# Notebook: a nanobody against a Fis family transcriptional regulator

The target was a Fis family transcriptional regulator from an unclassified Noviherbaspirillum; the sequence used may be one domain of it. The binder was a nanobody of 113 residues, numbered here sequentially along the chain. All structures and all effects on binding given below were computed by a prediction model; none was measured in a laboratory.

Target sequence: MQVHFISNEFFLSPSLHDHLSKRLQFAFVSLQNKIATVSVRLRDLNGPKGGRDMLCQVSVVIPGRPKLLVKDIQEDMYAAIDSAVKRASYRASRIIARQRQAVRKITRPVINEEVDPE

Starting nanobody sequence: EVQLVESGGGVVQPGGSLRLSCVASRITLSSRWVAWYRQTPGNQRDWLATISSSNMLFYADSVKGRFTVSRDNAKNTVYLQMNSLRPEDTALYYCRDILGDYWGQGTLVTVSS

Predicted structure:
């Protein structure tokens, strides 16, 4: 699994890089054999009222599936990262689990019928 | 005391390749998070790549597909393989032990014709 950070419009400080990297490892380490790429975009939206100005966008490429995209906007980039990464990993895990169940149902009955009748 | 030493910098033509090394003393890198940064004059240090304690690989978009980070535990060394080098890759390159917040002294990379 490759992880890419897109922050050319947002300075990725050493502290924020450490936080983001550790959250992604925690969330995706168990899924990494099923995922090709995770990409994270960070942006400061410069909201005119202040408040929820920090965008974290997470995209997940699972082979054979449409690209999964999750966005989160918070006042604080650490919070935006935590929420977006958690939501993205949860949705990715559900997609992967459904794929495994579907494949098993298709192949198991056919294998048993071929072996048993013979 | 902990020391990180970068090496492998030099002058290379555009499109060329270099492999940088980060060697540690007084810590074992096999279980550490190690990151590479670069700096040009008048600018902050830009993060490039990280290898986690579980060997998960992280890259800045600016180096996507051109740079690869790897680890050799037998040599207590982390590498940055840089391919398809461009003049804008000219910088002082640093390695960092994230957990201990230790930095190396840097190795200079110059990409010019």
């Amino acid at each position: 699994m490759q992880v890419h950070f897109i922050s050319n419009e947002f300075f990725l400080s050493p502290s924020l890089h450490d936080h983001l990297s550790k959250r992604l490892q925690f969330a995706f380490v168990s899924l990494q054999n099923k995922i090709a790429t995770v990409s994270v975009r960070l942006r400061d939206l410069n909201g005119p009222k202040g408040g929820r100005d920090m965008l974290c966008q997470v995209s997940v490429v699972i082979p054979g599936r449409p690209k999964l995209l999750v966005k989160d906007i918070q006042e604080d980039m650490y919070a935006a990262i935590d929420s977006a990464v958690k939501r993205a990993s949860y949705r990715a895990s559900r997609i992967i689990a459904r794929q495994r169940q579907a494949v098993r149902k298709i192949t198991r009955p056919v294998i048993n019928e071929e072996v048993d009748p013979e | 005391e902990v020391q990180l030493v970068e090496s492998g910098g030099g002058v290379v033509q555009p499109g060329g390749s270099l492999r940088l090394s980060c060697v540690a003393s007084r810590i074992t890198l096999s279980s550490r998070w190690v990151a590479w940064y670069r700096q040009t004059p008048g600018n902050q240090r830009d993060w490039l790549a990280t290898i986690s304690s579980s060997n998960m690989l992280f890259y800045a978009d600016s180096v996507k597909g051109r740079f690869t980070v790897s680890r050799d535990n037998a040599k207590n060394t982390v590498y940055l393989q840089m391919n398809s080098l461009r003049p804008e890759d000219t910088a002082l390159y640093y390695c960092r032990d994230i957990l201990g917040d230790y930095w190396g002294q840097g190795t200079l990379v110059t990409v010019s014709s």

In the starting model, the nanobody sat across a target strand (Gln2 to Ile6) and neighboring helical residues between Pro14 and Gln32. CDR2 did much of the work. The backbones of binder Leu57 and Tyr59 hydrogen-bonded with the backbones of target Val3 and Phe5, and framework Asp61 added another such bond to Phe5. Between them, binder Phe58 pointed its ring at target Val3, Phe5, Ser21 and Leu24. Binder Met56 reached Met1, Gln25, Phe28, Val29 and Gln32, while Ser52 and Ser54 hydrogen-bonded to Gln25.

Around this core, binder Trp47 and Thr50 both contacted target His17, and Trp33 in CDR1 covered Ser21, Lys22 and Gln25. In CDR3, Arg96 formed a salt bridge with target Asp18, and Ile98 rested against the same aspartate. Each trial below changed the best sequence so far, called the parent sequence.

## Trial 1: F58L

The predicted effect of F58L on binding was strongly unfavorable. Phe58, in CDR2, had filled a largely nonpolar site made by target Val3, Phe5, Ser21 and Leu24. With leucine there, the model could not settle on a reliable placement, so there were no new contacts to read. Leucine is also nonpolar but lacks the aromatic ring, which may be what the site missed. The parent sequence kept Phe58.

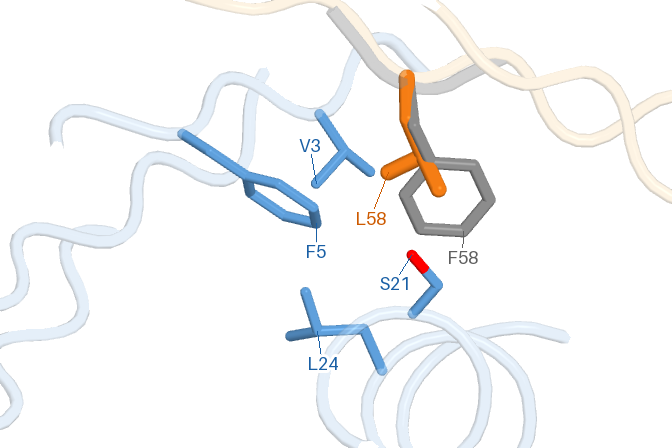
F58L laid onto the earlier design's pose, near target Val3, Phe5, Ser21 and Leu24; the old side chain is gray, the new one orange and the target blue. Each close-up shows one of several predicted models, with close polar atoms joined by dashes; the text goes by what most predictions agree on, which may be fewer bonds.

## Trial 2: F58R

On this prediction, F58R would make binding far weaker. The substitution put a long, positively charged side chain where the phenylalanine ring had met Val3, Phe5, Ser21 and Leu24 of the target. Again the model gave no trustworthy placement. A likely reason is that a charge is poorly suited to surroundings this nonpolar. Phe58 stayed.

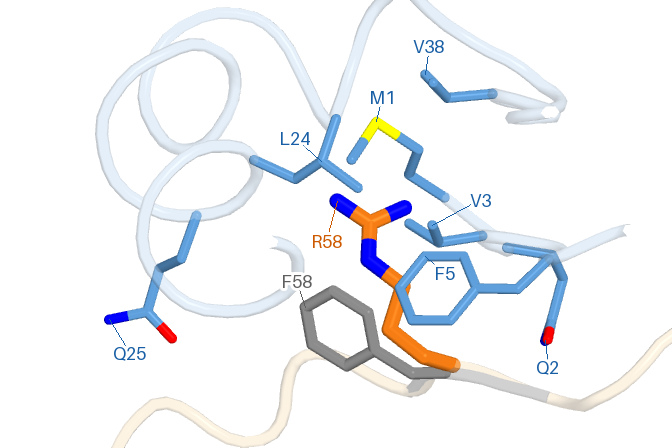
F58R laid onto the earlier design's pose, with target residues including Val3, Phe5, Leu24 and Gln25.

## Trial 3: I98H

With I98H, this binder was predicted to grip the target better. Ile98, in CDR3, had lain against target Asp18 without any polar bond to it. His98 kept that contact and added a hydrogen bond to Asp18. A polar side chain probably suits a spot beside an acidic residue better than a purely greasy one. I98H was carried forward, and His98 joined the parent sequence.

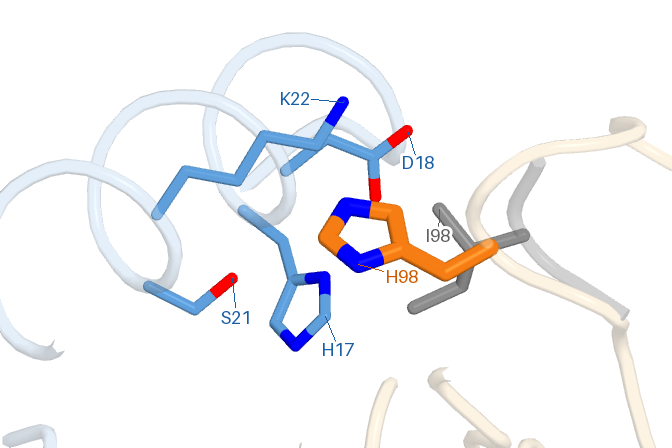
I98H in CDR3, with target His17, Asp18, Ser21 and Lys22.

## Trial 4: H98F

Next to the parent sequence, the H98F variant was predicted to bind the target far worse. His98 had both touched and hydrogen-bonded to target Asp18. Phenylalanine kept an aromatic ring but could not make that side-chain hydrogen bond, and the model no longer placed the binder with confidence. The loss of polarity beside Asp18 is a plausible cause, though without a dependable pose it remains a guess. His98 was retained.

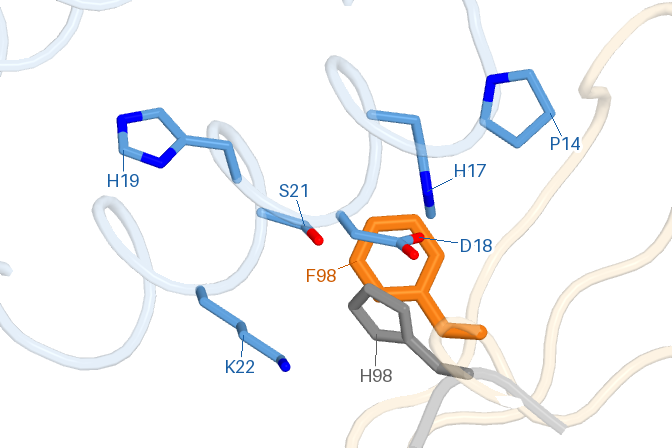
H98F laid onto the earlier design's pose, near target Pro14, His17, Asp18 and Lys22.

## Trial 5: S52A

The effect of S52A on binding was predicted to be close to null. Ser52, in CDR2, had hydrogen-bonded to target Gln25. Alanine has no hydroxyl, so that bond disappeared and only a faint contact with Gln25 remained. The bond apparently contributed little on its own, perhaps because other binder residues also met Gln25. The substitution was not adopted, and Ser52 stayed.

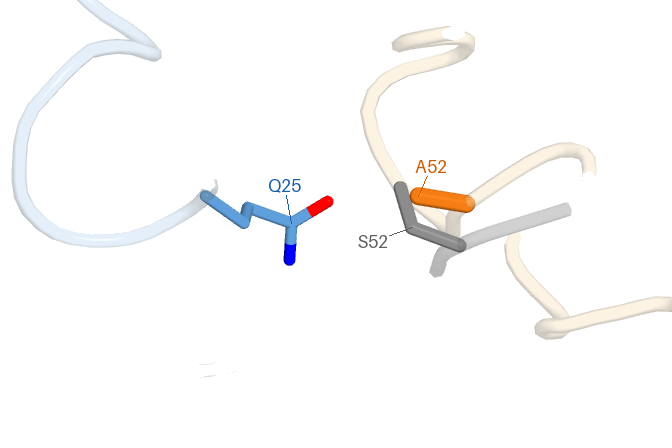
S52A in CDR2, beside target Gln25.

## Trial 6: F58L

On this prediction, F58L, now tried alongside His98, would make binding far weaker. This time the pose was readable. Leu58 still met target Val3, Phe5 and Ser21, but it lost the contact with Leu24 that Phe58 had made. Nearby, the backbone of Ser54 lost its hydrogen bond to Gln25, and Met56 lost touch with Val29 and Gln32. The smaller, non-aromatic side chain seems to have filled the site less completely. Phe58 remained.

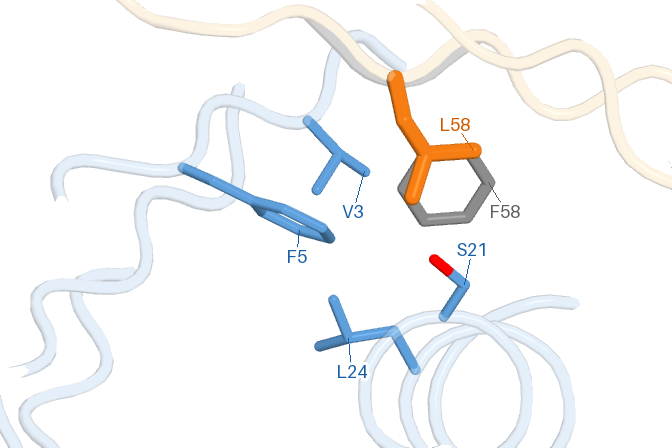
F58L in CDR2, with target Val3, Phe5, Ser21 and Leu24.

## Trial 7: S53V + L99D

With S53V + L99D, this binder was predicted to grip the target better. In CDR2, Ser53 had hydrogen-bonded to target Gln25; Val53 made only a slight contact there, and the backbone of neighboring Ser54 also lost a bond to Gln25. In CDR3, Leu99 had scarcely met target Lys22, whereas Asp99 formed a salt bridge with it. That pairing of opposite charges is the likeliest source of the gain, but the two substitutions were not separated. Both were carried forward.

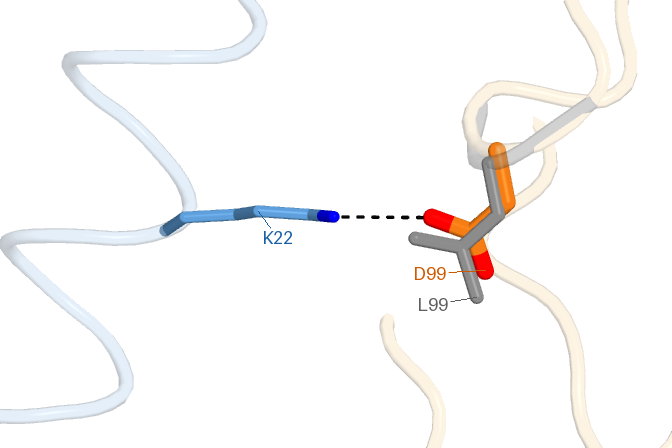
L99D in CDR3, facing target Lys22.

## Trial 8: W33F

Next to the parent sequence, the W33F variant was predicted to bind the target better. Trp33, in CDR1, had lain over target Ser21, Lys22 and Gln25, and Phe33 touched the same three residues. The listed contacts therefore do not explain the improvement. One possibility is that a smaller aromatic ring fits this patch more comfortably. W33F was carried forward, and Phe33 entered the parent sequence.

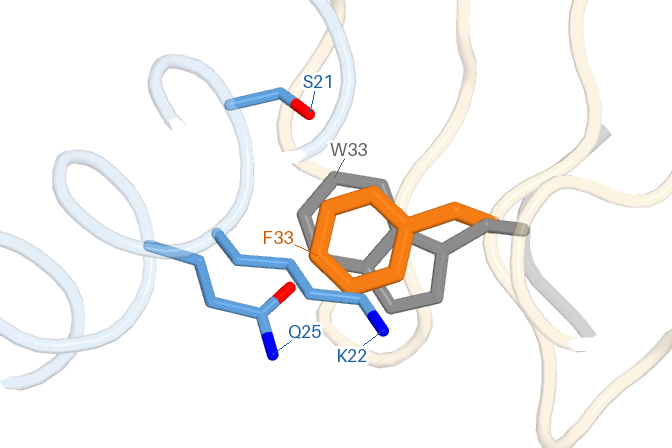
W33F in CDR1, with target Ser21, Lys22 and Gln25.

## Trial 9: F33L + R96Y

The predicted effect of F33L + R96Y on binding was strongly unfavorable. Leu33 kept its contacts with target Ser21 and Lys22 but lost the one with Gln25. Arg96, in CDR3, had formed a salt bridge with target Asp18; Tyr96 gave that up for a faint touch on Pro14. New contacts from Ser54 to Gln25 and from His98 to Pro14 did not make up the difference. Binder Asp99 also ended up near Asp18, where two negative charges would be expected to repel. The trial could not divide the blame between its substitutions, and neither was kept.

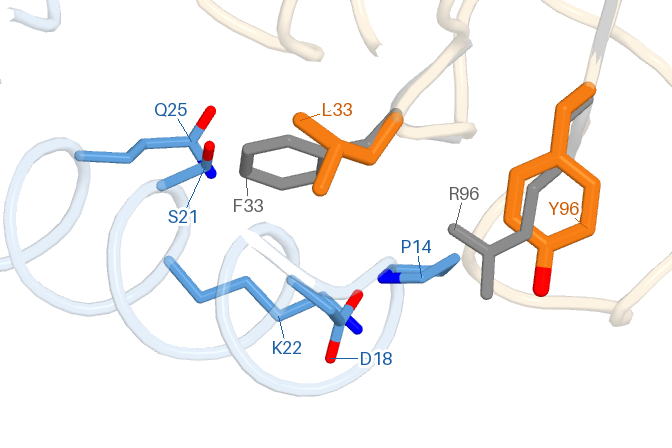
F33L and R96Y, with target Pro14, Asp18, Ser21, Lys22 and Gln25.

## Trial 10: F58K

On this prediction, F58K would make binding far weaker. Lysine replaced the ring that had met target Val3, Phe5, Ser21 and Leu24, and the model offered no pose worth interpreting. As with arginine at this position, a positive charge was probably a poor match for mostly nonpolar neighbors. The parent sequence kept Phe58.

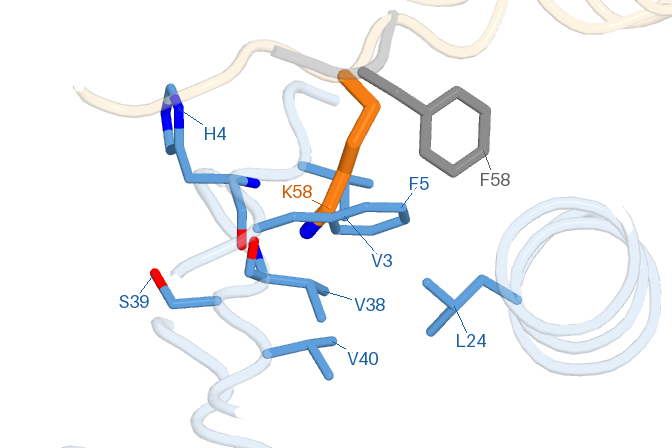
F58K laid onto the earlier design's pose, with target residues including Val3, Phe5 and Leu24.

## Trial 11: R96N

With R96N, this binder was predicted to grip the target far worse. Arg96 had paired its positive charge with the negative charge of target Asp18. Asparagine is polar but uncharged and shorter, and it held no lasting contact with the target. Losing the salt bridge is the simplest explanation. Arg96 stayed.

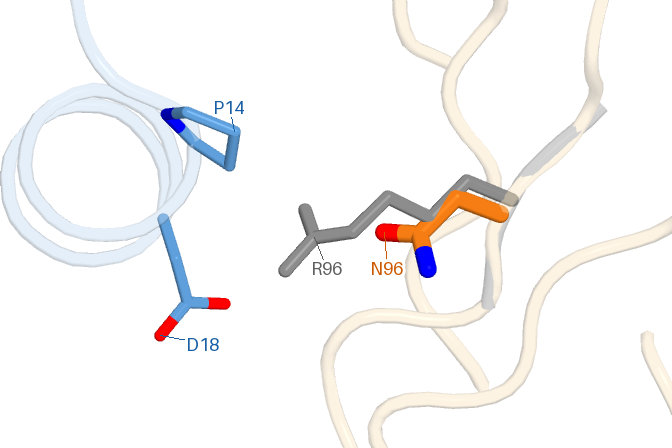
R96N in CDR3, with target Pro14 and Asp18.

## Trial 12: T50S

Next to the parent sequence, the T50S variant was predicted to bind the target far worse. Thr50, in CDR2, had both hydrogen-bonded to target His17 and rested against it. Ser50 kept the hydrogen bond but lost the packing contact, as might follow from removing threonine's methyl group. Ser54 gained hydrogen bonds to Gln32 through both its backbone and its side chain, yet these did not rescue the prediction. So large a drop from so small a change is only partly explained by the contacts. Thr50 was retained.

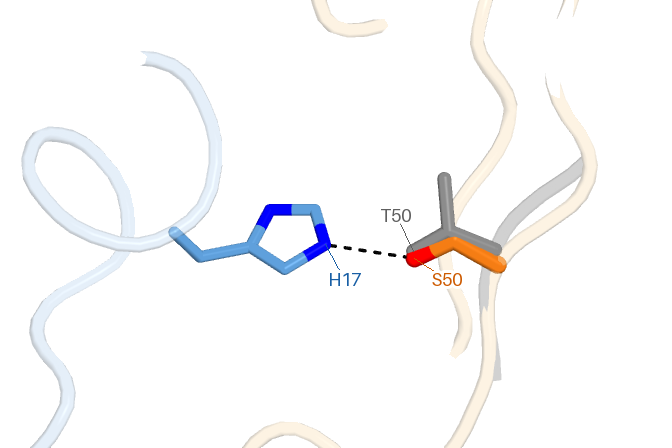
T50S in CDR2, beside target His17.

## Trial 13: L57F

The effect of L57F on binding was predicted to be close to null. Leu57, in CDR2, had met target Val3 through backbone hydrogen bonding, which does not depend directly on the side chain. Phe57 kept that pairing and added one with the backbone of Met1, while Ser54 gained a contact with Gln25 and a backbone bond to Gln32. These additions brought no clear predicted benefit. The substitution was not adopted, and Leu57 stayed.

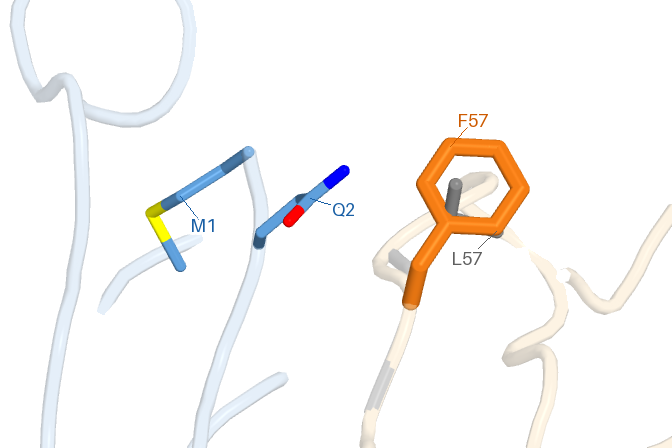
L57F in CDR2, near target Met1 and Gln2.

## Trial 14: F33L

On this prediction, F33L alone would make binding far weaker. Leu33 still met target Ser21 and Lys22, but the contact Phe33 had made with Gln25 was gone, and Ser54 lost a hydrogen bond to Gln25 as well. An aromatic ring appears to cover this patch better than leucine's branched chain. The result also showed that F33L was enough by itself to do harm, without any change at Arg96. Phe33 stayed.

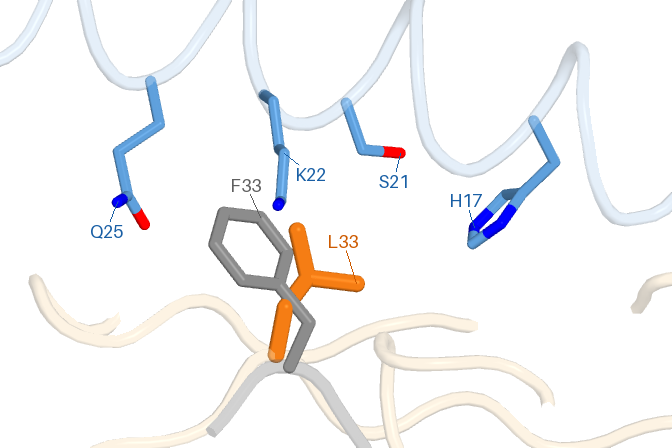
F33L in CDR1, with target His17, Ser21, Lys22 and Gln25.

## Trial 15: L57V + R96H

With L57V + R96H, this binder was predicted to grip the target far worse. Val57 lost the backbone pairing that Leu57 had made with target Val3, leaving only a weak contact. His96 held no stable contact with the target, so the salt bridge from Arg96 to Asp18 was lost, and binder Asp99 again lay near Asp18 with the same charge. The R96N result makes the loss of Arg96 a strong suspect, but the share due to L57V is unknown. Neither substitution was kept.

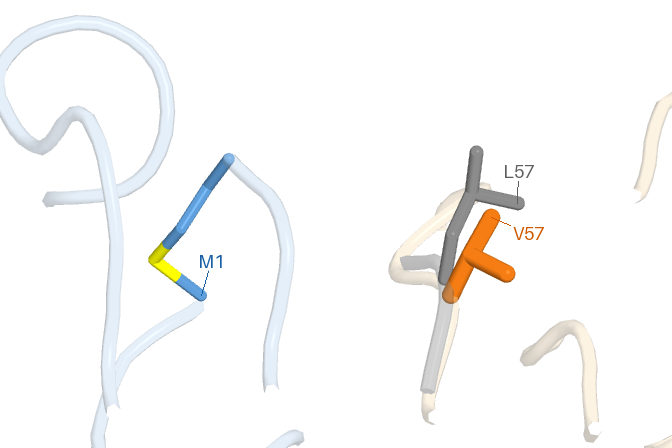
L57V in CDR2, near target Met1.

## Trial 16: H98T

Next to the parent sequence, the H98T variant was predicted to bind the target better. His98 had hydrogen-bonded to target Asp18 and lain against it; Thr98 only grazed His17 and Asp18. The one listed gain was elsewhere, a backbone pairing between Leu57 and target Met1. The contacts at position 98 do not account for the improvement, although threonine is, like histidine, polar. H98T was carried forward.

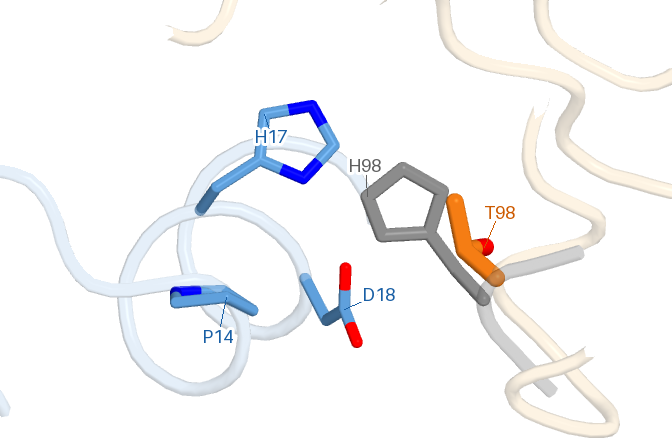
H98T in CDR3, with target Pro14, His17 and Asp18.

## The final design

The best sequence combined W33F, S53V, I98T and L99D relative to the start. It was predicted to bind far more strongly than the starting nanobody, with a confidently modeled interface.

Final nanobody sequence: EVQLVESGGGVVQPGGSLRLSCVASRITLSSRFVAWYRQTPGNQRDWLATISVSNMLFYADSVKGRFTVSRDNAKNTVYLQMNSLRPEDTALYYCRDTDGDYWGQGTLVTVSS

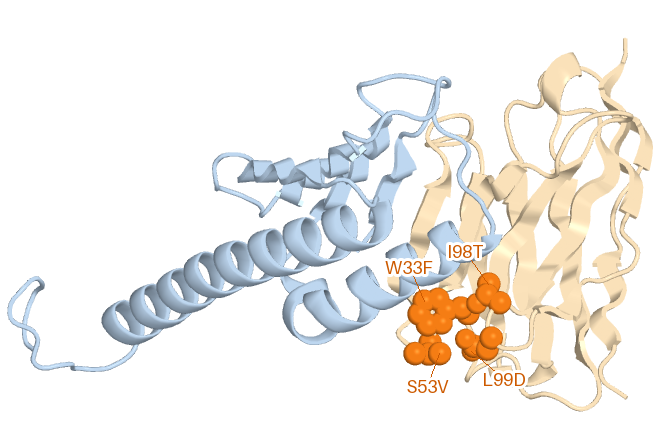
The whole final complex, with the target pale blue, the binder pale orange and the side chains that differ from the start shown as orange spheres.

## What this target wants from a binder

The predictions favor an aromatic, uncharged side chain at position 58, set among target Val3, Phe5, Ser21 and Leu24. Leucine, arginine and lysine all fared far worse there. Around it, the backbone pairing of Leu57, Tyr59 and Asp61 with the target strand is worth preserving. Phenylalanine was tolerated at position 57; valine was tried only alongside a harmful-looking change.

Position 33 also favors an aromatic ring over Ser21, Lys22 and Gln25, with phenylalanine predicted better than tryptophan and leucine far worse. Position 50 favors threonine against His17, since even serine was costly.

Charge matters in CDR3. Position 96 favors arginine opposite Asp18, and every replacement there accompanied a large predicted loss, though only asparagine was tested alone. Aspartate at position 99 can pair with Lys22, but its benefit was seen only together with S53V. Position 98 favors a small or polar side chain such as threonine over histidine, and histidine over isoleucine; phenylalanine is best avoided. Why threonine led remains unexplained.

Finally, not every hydrogen bond is worth defending: losing the one from Ser52 to Gln25 changed little in the prediction.